Tuning a minibinder against a bacterial HEPN domain protein

The surface this binder covered, on a bacterial HEPN domain-containing protein, ran from a loop bearing a valine and a tyrosine, across helices dotted with charged side chains, to a second loop and the target's lysine-rich tail. The binder was a 76-residue miniprotein with three helices. Every structure and every effect on binding described here was computed, not measured.

Target sequence: MSFNWKLYVDLSDELINHQRTPSLKDAYLRSAISRSYYGVFCIARDPLIYETVYDSKVESHKEVREHYNSAVTRKERQIGTKLSRLWAERKAADYDTDATFDDERARTAHKMAVDTINLLEELSTPKKK

Starting binder: MSLKEEIIKEAAKIAKEGAKVLEEMEDKGDYTKEFLELARVNRKMQAIIKNPKKFNEEKAVEALEEAIEIIEKILQ

Co-folded model of the target and the binder:
């Protein structure tokens, strides 16, 4: 059985809402943002690597963003915009020691991740005729 | 012309037609099974065009055949 990438987004919600160790607050919030991005990234990446005309099944973060940002359909381009915003937040959370994070910033990233997953599910679940 | 060059030429032709049909369906809000199938195969056409040195010829031919069938189904 394969790992459900939505669990990373669910974990983000837990990290925001159930901070059992107050001295770790910044780590909880940064981890929540990071998991929001990675959950969405993996869900967005999987269609590109499993139904590819290439021999390689690897797509980088940049390649995934570029695919959706340059896609023919508007729905895919909407996904690209949100994925790019989440990627930028993840870079801040993972690497910017001077960035400040609060509950709202982490929750905004989580909501955007949920919204992006909904758009991705719309691309895999046909609308009733 | 080589097989690889023919594959790229056909992929570009199909990608253009597919993009037109996808735009028309999206303008109507038609996110049906047919829309999703065409978007999926059009993605494969774009991959052939974008990286002509990287595609597997057998997979590309299969993708071309699939794309033609899907477009014909939609337009009938």
């Amino acid at each position: 059985m394969s790992f459900n990438w939505k669990l990373y987004v669910d974990l983000s919600d837990e990290l925001i809402n159930h901070q059992r160790t107050p001295s770790l607050k910044d780590a909880y919030l940064r981890s929540a943002i990071s998991r929001s991005y990675y959950g969405v990234f993996c869900i967005a990446r999987d269609p590109l690597i499993y139904e590819t005309v290439y021999d390689s099944k690897v797509e980088s973060h940049k390649e995934v963003r570029e695919h959706y940002n340059s896609a023919v359909t508007r729905k895919e381009r909407q996904i690209g915009t949100k994925l790019s915003r989440l990627w930028a937040e993840r870079k801040a959370a993972d690497y910017d020691t001077d960035a400040t994070f609060d509950d709202e910033r982490a929750r905004t990233a989580h909501k955007m991740a949920v919204d992006t997953i909904n758009l991705l599910e719309e691309l895999s679940t046909p609308k009733k005729k | 012309m080589s097989l690889k060059e023919e594959i790229i030429k056909e992929a570009a032709k199909i990608a253009k037609e597919g993009a037109k049909v996808l735009e028309e369906m999206e303008d109507k809000g038609d996110y049906t099974k047919e829309f999703l199938e065409l978007a999926r195969v059009n993605r494969k056409m774009q991959a052939i065009i974008k990286n002509p040195k990287k595609f597997n010829e057998e997979k590309a031919v299969e993708a071309l055949e699939e794309a033609i069938e899907i477009i014909e189904k939609i337009l009938q």

Each round mutated the parent sequence, meaning the best binder so far, and was judged against it. Mutations came in pairs, so their individual effects could only be inferred.

Round 1 changed Leu22 to Lys in the first helix and Lys44 to Leu in the second. The leucine had rested on target Val72 and Thr73, the lysine on target Glu51 and Val53. Predicted affinity fell sharply, and the binder could not be placed reliably. Putting a charge against a valine and removing one beside a glutamate may both have hurt.

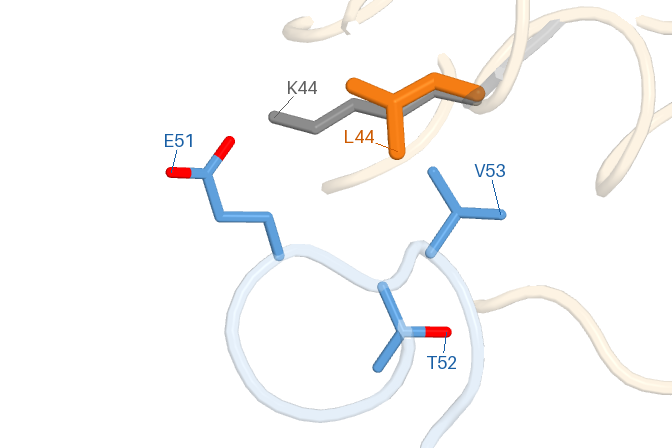
Lys44 to Leu near target Glu51, Thr52 and Val53, with the variant laid onto the earlier pose, the old side chain gray, the new one orange and target residues blue. These views use one predicted model apiece and draw its polar contacts as dashes; the text counts only contacts that most of the models share.

Round 2 changed Lys54 to Arg and Phe55 to Ile in the loop after the second helix. Both old residues had touched target Tyr54, and the phenylalanine also met target Val53. The pair was predicted to improve binding, and this became the parent sequence. Both new residues kept the tyrosine contact. Arg54 added salt bridges to target Glu59 and Glu63, plus hydrogen bonds to target Ser56 and the backbone of Asp55 and Val58. Arginine can donate hydrogen bonds in several directions, which probably suited this acidic patch.

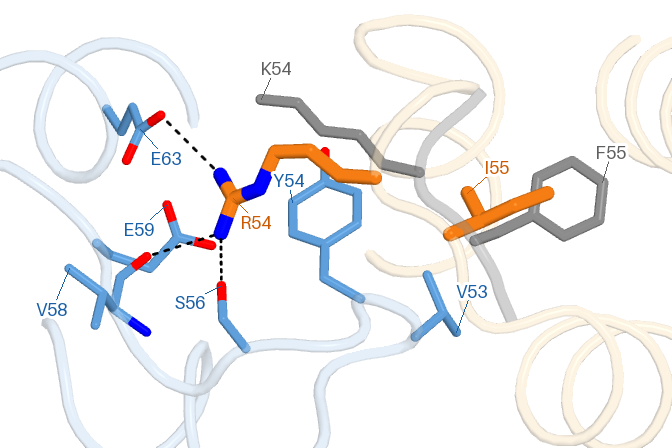
Lys54 to Arg and Phe55 to Ile, with target Val53, Tyr54, Ser56, Val58, Glu59 and Glu63.

Round 3 tried Glu26 to Ser and Arg54 to Trp. Glu26, in the first helix, had hydrogen-bonded to the backbone of target Arg74 and Lys75, while Arg54 held the acidic patch. The variant was a far poorer predicted binder, with no dependable pose. Serine was probably too short to reach, and tryptophan cannot form salt bridges.

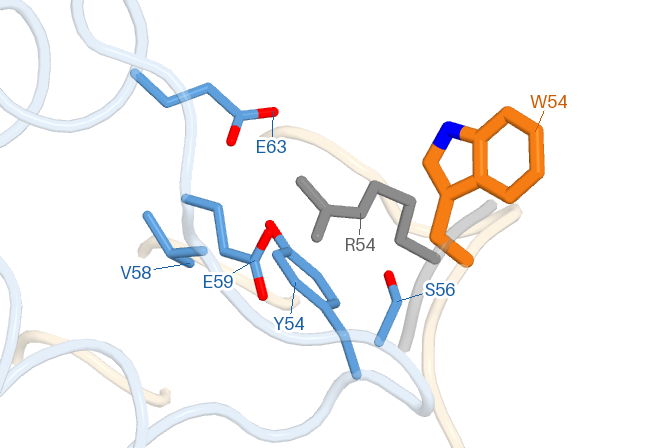
Arg54 to Trp, with target Tyr54, Ser56, Val58, Glu59 and Glu63.

Round 4 changed Thr32 to Asp in the first loop and Ala47 to Gly in the second helix. The threonine had grazed target Pro126, and the alanine lay against target Tyr54. Predicted affinity fell. Asp32 gained a salt bridge to target Lys129, but Gly47 kept only a backbone hydrogen bond to the tyrosine. Lost packing and a more flexible helix may have outweighed the new charge pair.

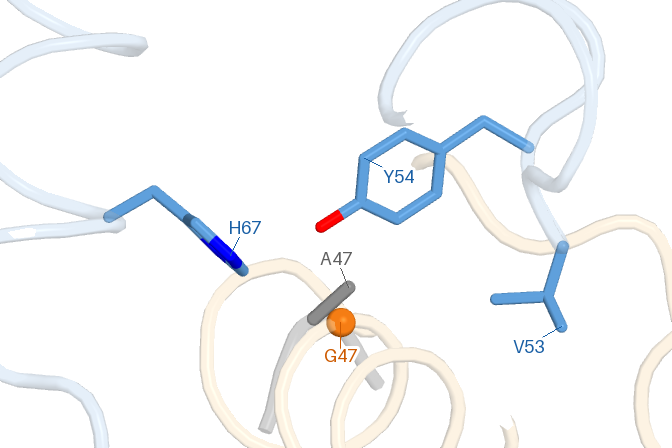
Ala47 to Gly, with target Val53, Tyr54 and His67.

Round 5 paired Arg43 to Gln in the second helix with Ala63 to Lys in the third. The arginine had formed a salt bridge with target Glu76, while the alanine only brushed target Val53. The predicted effect was negative. Gln43 hydrogen-bonded to target His67 and Lys63 paired with target Glu51, but these apparently could not replace a positive charge in the middle of the interface.

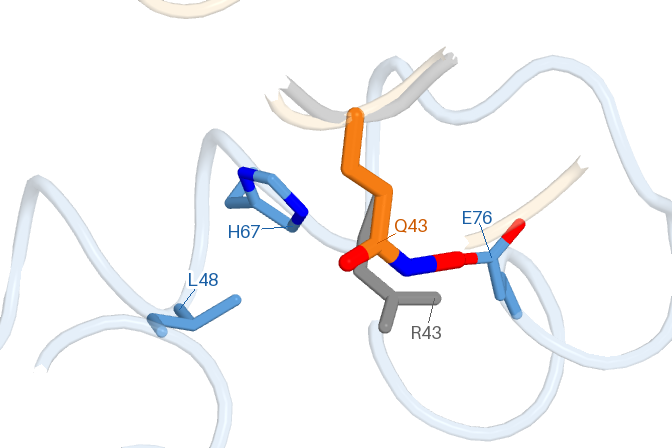
Arg43 to Gln, with target Leu48, His67 and Glu76.

Round 6 changed Phe35 to Trp and Ala47 to Ile, at second-helix positions that had touched target Thr73 and Tyr54, respectively. The variant was predicted to bind much worse, and no trustworthy complex emerged. The larger ring may not have fitted, or isoleucine, which branches close to the backbone, may have crowded the tyrosine.

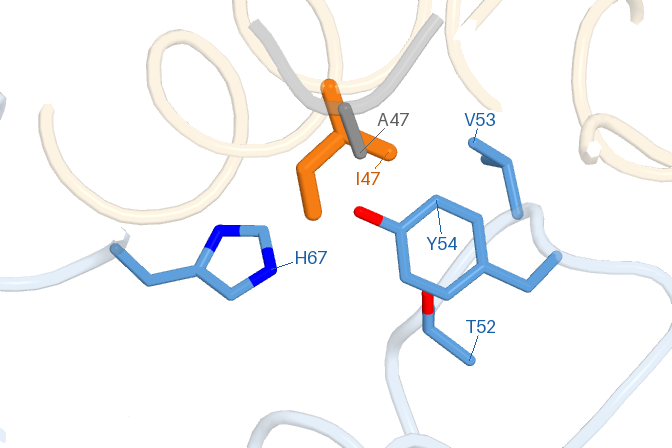
Ala47 to Ile, with target Thr52, Val53, Tyr54 and His67.

Round 7 introduced Arg54 to Val and Lys59 to Trp. The arginine had engaged the acidic patch, and the third-helix lysine leaned on target Val53. Predicted affinity fell steeply. Val54 still touched target Tyr54 and Trp59 still met target Val53, but all the arginine's polar contacts were gone, a likely cause.

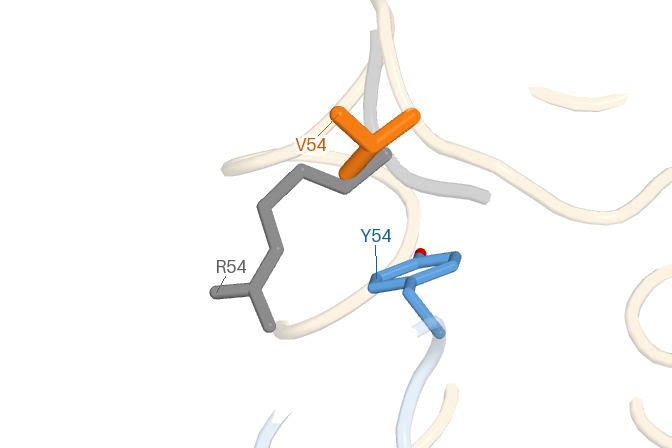
Arg54 to Val beside target Tyr54, with the old binder laid onto the new pose.

Round 8 changed Arg54 to Tyr and Ile55 to Phe, replacing two loop residues that lay against target Tyr54. This was predicted to impair binding severely. The binder's new tyrosine kept that contact, and Phe55 settled on target Val53. Aromatic packing seemed a poor substitute for the arginine's salt bridges and hydrogen bonds.

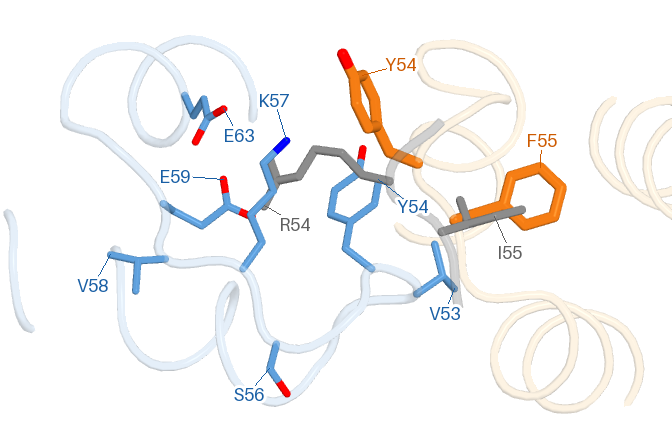
Arg54 to Tyr and Ile55 to Phe, with target Val53, Tyr54, Ser56 through Glu59, and Glu63.

Round 9 tried Thr32 to Ser and Ala60 to Ser, where the old residues had only skimmed target Pro126 and Val53, respectively. Predicted affinity rose, and both serines entered the parent sequence. They too made only glancing contacts, so the interface offered no clear explanation.

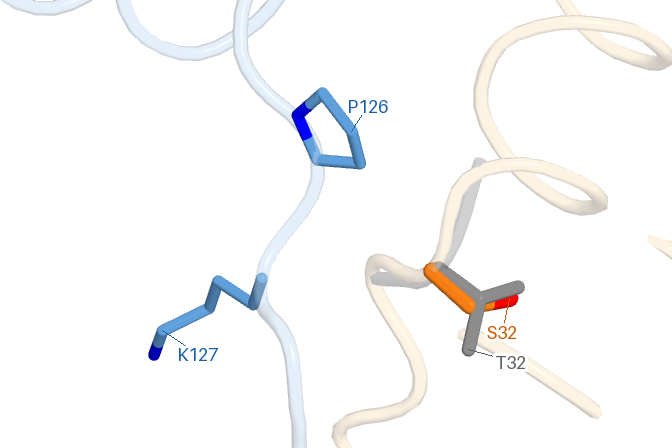
Thr32 to Ser, with target Pro126 and Lys127.

Round 10 changed Ile48 to Val and Lys59 to Trp, both at positions touching target Val53. The result was a much poorer predicted binder. Trp59 kept the contact, but the shorter Val48 lost it, and binder Arg40 lost its salt bridge to target Glu51. Trimming one side chain while enlarging another may have unsettled the fit around this loop.

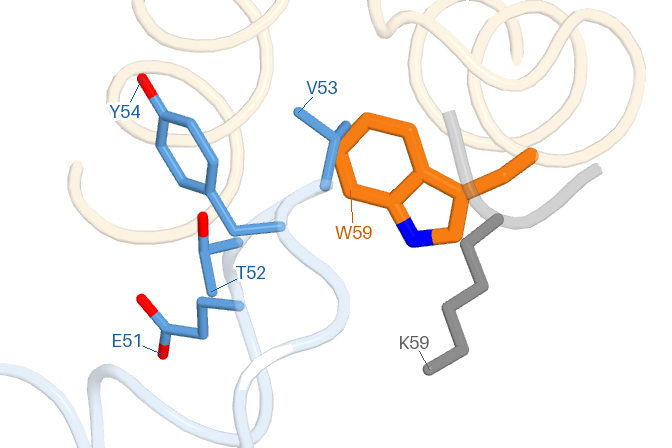
Lys59 to Trp, with target Glu51, Thr52, Val53 and Tyr54.

Round 11 combined Phe35 to Thr with Asn56 to Tyr. The phenylalanine had covered target Thr73, and the loop asparagine hydrogen-bonded to target Asp55 and the backbone of Val53. The predicted effect was strongly negative. Thr35 made no lasting contact, and Tyr56 kept the backbone bond but lost the one to aspartate. Salt bridges to target Glu51 and Glu66 also vanished, suggesting a wider loosening.

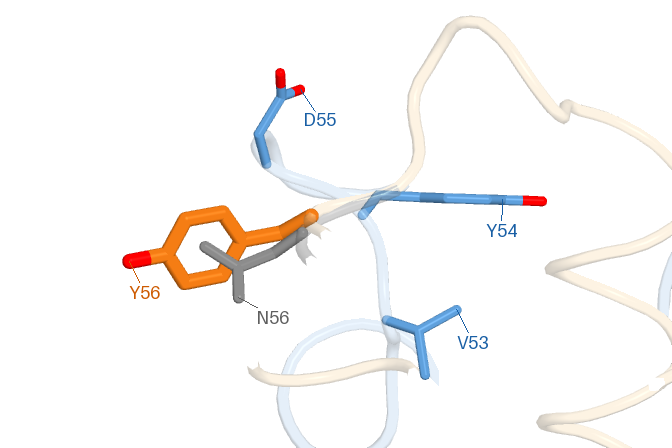
Asn56 to Tyr, with target Val53, Tyr54 and Asp55.

Round 12 changed Leu22 to Asp and Lys44 to Phe. The leucine had sat on target Val72 and Thr73, while the lysine touched target Val53 and by now formed a salt bridge with target Glu51. Predicted affinity fell a long way, leaving the binder's position uncertain. As in round 1, a nonpolar contact became charged and a charged one nonpolar, plausibly mismatching both sites.

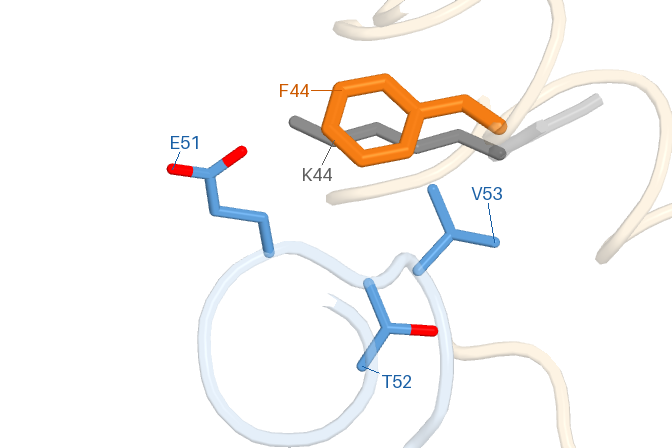
Lys44 to Phe, with target Glu51, Thr52 and Val53.

Round 13 tried Lys44 to Tyr and Ile55 to Phe, replacing partners of target Glu51 and Tyr54, respectively. The variant was predicted to bind worse. Tyr44 spread across target Glu51, Thr52 and Val53, while Phe55 hardly reached the target. Binder Arg43 picked up a salt bridge to that glutamate, but positions 40 and 44 lost theirs, probably a net cost.

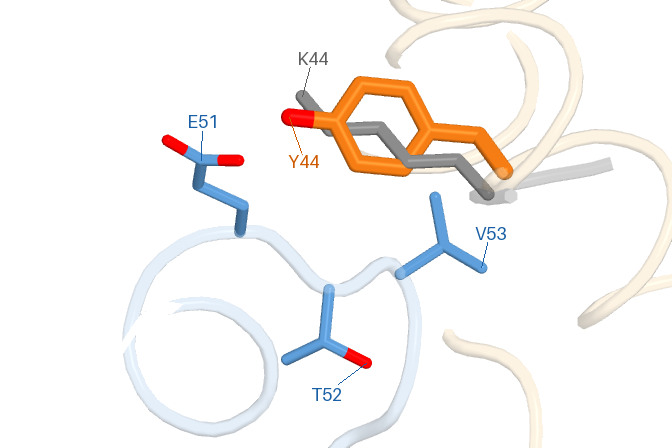
Lys44 to Tyr, with target Glu51, Thr52 and Val53.

Round 14 changed Glu26 to Pro and Arg54 to Tyr. The glutamate had held the backbone of target Arg74 and Lys75, and the arginine bonded to target Ser56 and Glu63, among others. The pair was predicted to impair binding greatly, and no reliable arrangement was found. Two distant polar anchors were probably lost together, and proline may also have distorted the first helix.

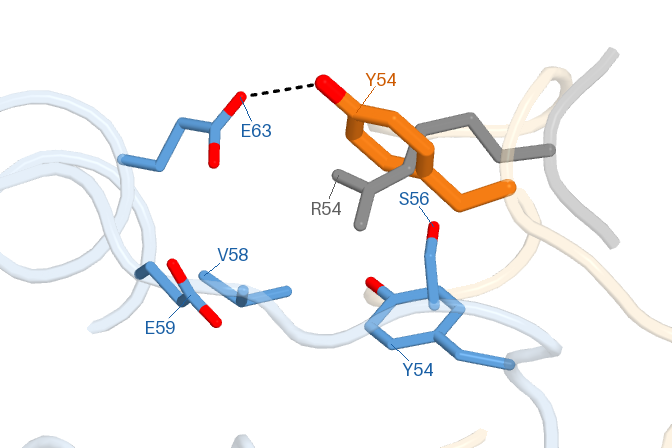
Arg54 to Tyr, with target Tyr54, Ser56, Val58, Glu59 and Glu63.

Round 15 changed Ala39 to Leu and Ala47 to Met along the second helix. Ala39 had scarcely reached target Thr73 and Glu76, while Ala47 lay on target Tyr54. The variant was a better predicted binder and became the parent sequence. Leu39 pressed against target Glu76 and Leu123, and Met47 added target Thr52 while keeping the tyrosine. The longer side chains probably filled spare room, with flexible, unbranched methionine fitting where isoleucine may not have.

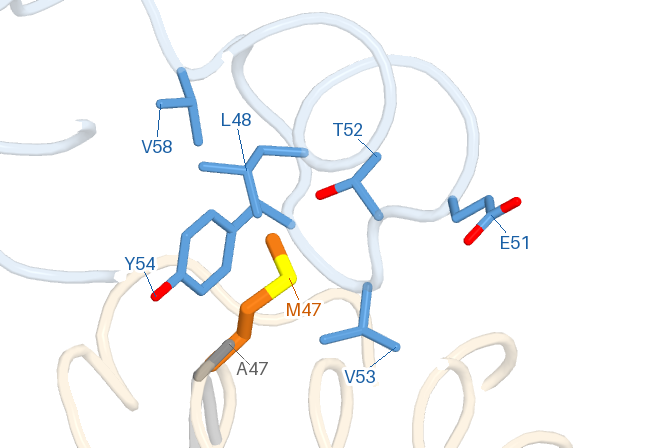
Ala47 to Met, with target Leu48, Glu51 through Tyr54, and Val58.

Round 16 tried Lys4 to Arg and Gln46 to Arg, in the first and second helices, where neither old residue had consistently touched the target. Predicted affinity was about unchanged, and the parent sequence stayed. Arg4 remained out of contact, while Arg46 hydrogen-bonded to target Ser70 and the backbone of His67 and touched target Ala71. Those bonds may merely have repaid the cost of displacing water.

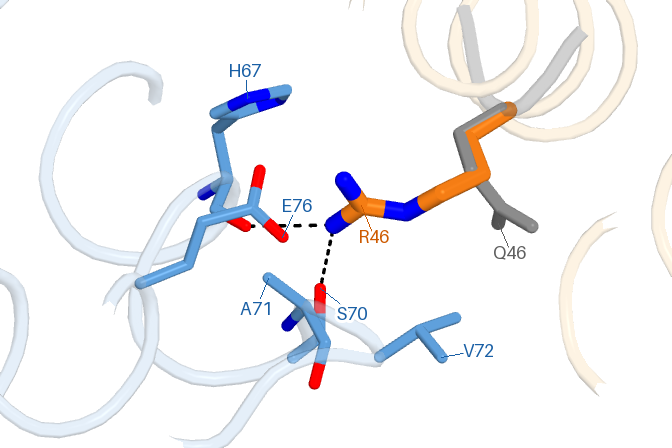
Gln46 to Arg, with target His67, Ser70, Ala71, Val72 and Glu76.

The best design came from round 15 and was a far better predicted binder than the start, with a confidently modelled interface. It carried Thr32 to Ser, Ala39 to Leu, Ala47 to Met, Lys54 to Arg, Phe55 to Ile and Ala60 to Ser.

Final binder: MSLKEEIIKEAAKIAKEGAKVLEEMEDKGDYSKEFLELLRVNRKMQMIIKNPKRINEEKSVEALEEAIEIIEKILQ

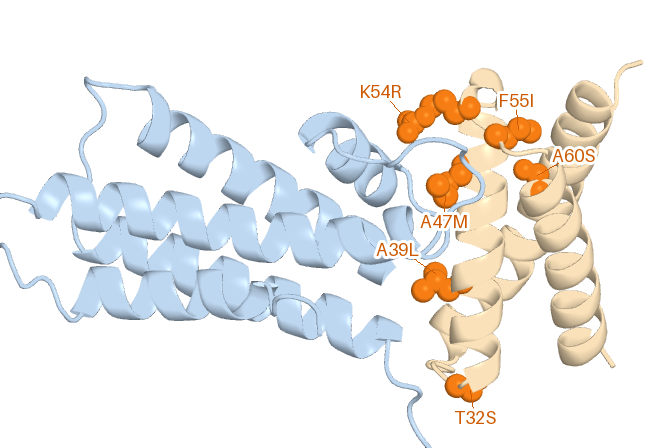
The whole final complex, with the target pale blue, the binder pale orange and side chains that differ from the start as orange spheres.

Around the target's valine and tyrosine loop, the predictions favored a binder with arginine at 54 for the acidic patch, asparagine at 56 for hydrogen bonding, and nonpolar Met47 and Ile55 against the tyrosine. They favored positive charges at binder positions 40, 43 and 44 near target Glu51. Farther along, binder Phe35, Leu36 and Leu39 supplied packing, while binder Glu26 held the target's backbone.

The predictions disfavored pairs that put a charge at binder position 22, replaced Glu26 or Phe35, removed the charge at 43, 44 or 54, or introduced glycine or isoleucine at 47, phenylalanine at 55 or tryptophan at 59. Added bulk fared best as flexible nonpolar side chains replacing alanines, whereas every variant that introduced an aromatic residue was predicted to bind worse.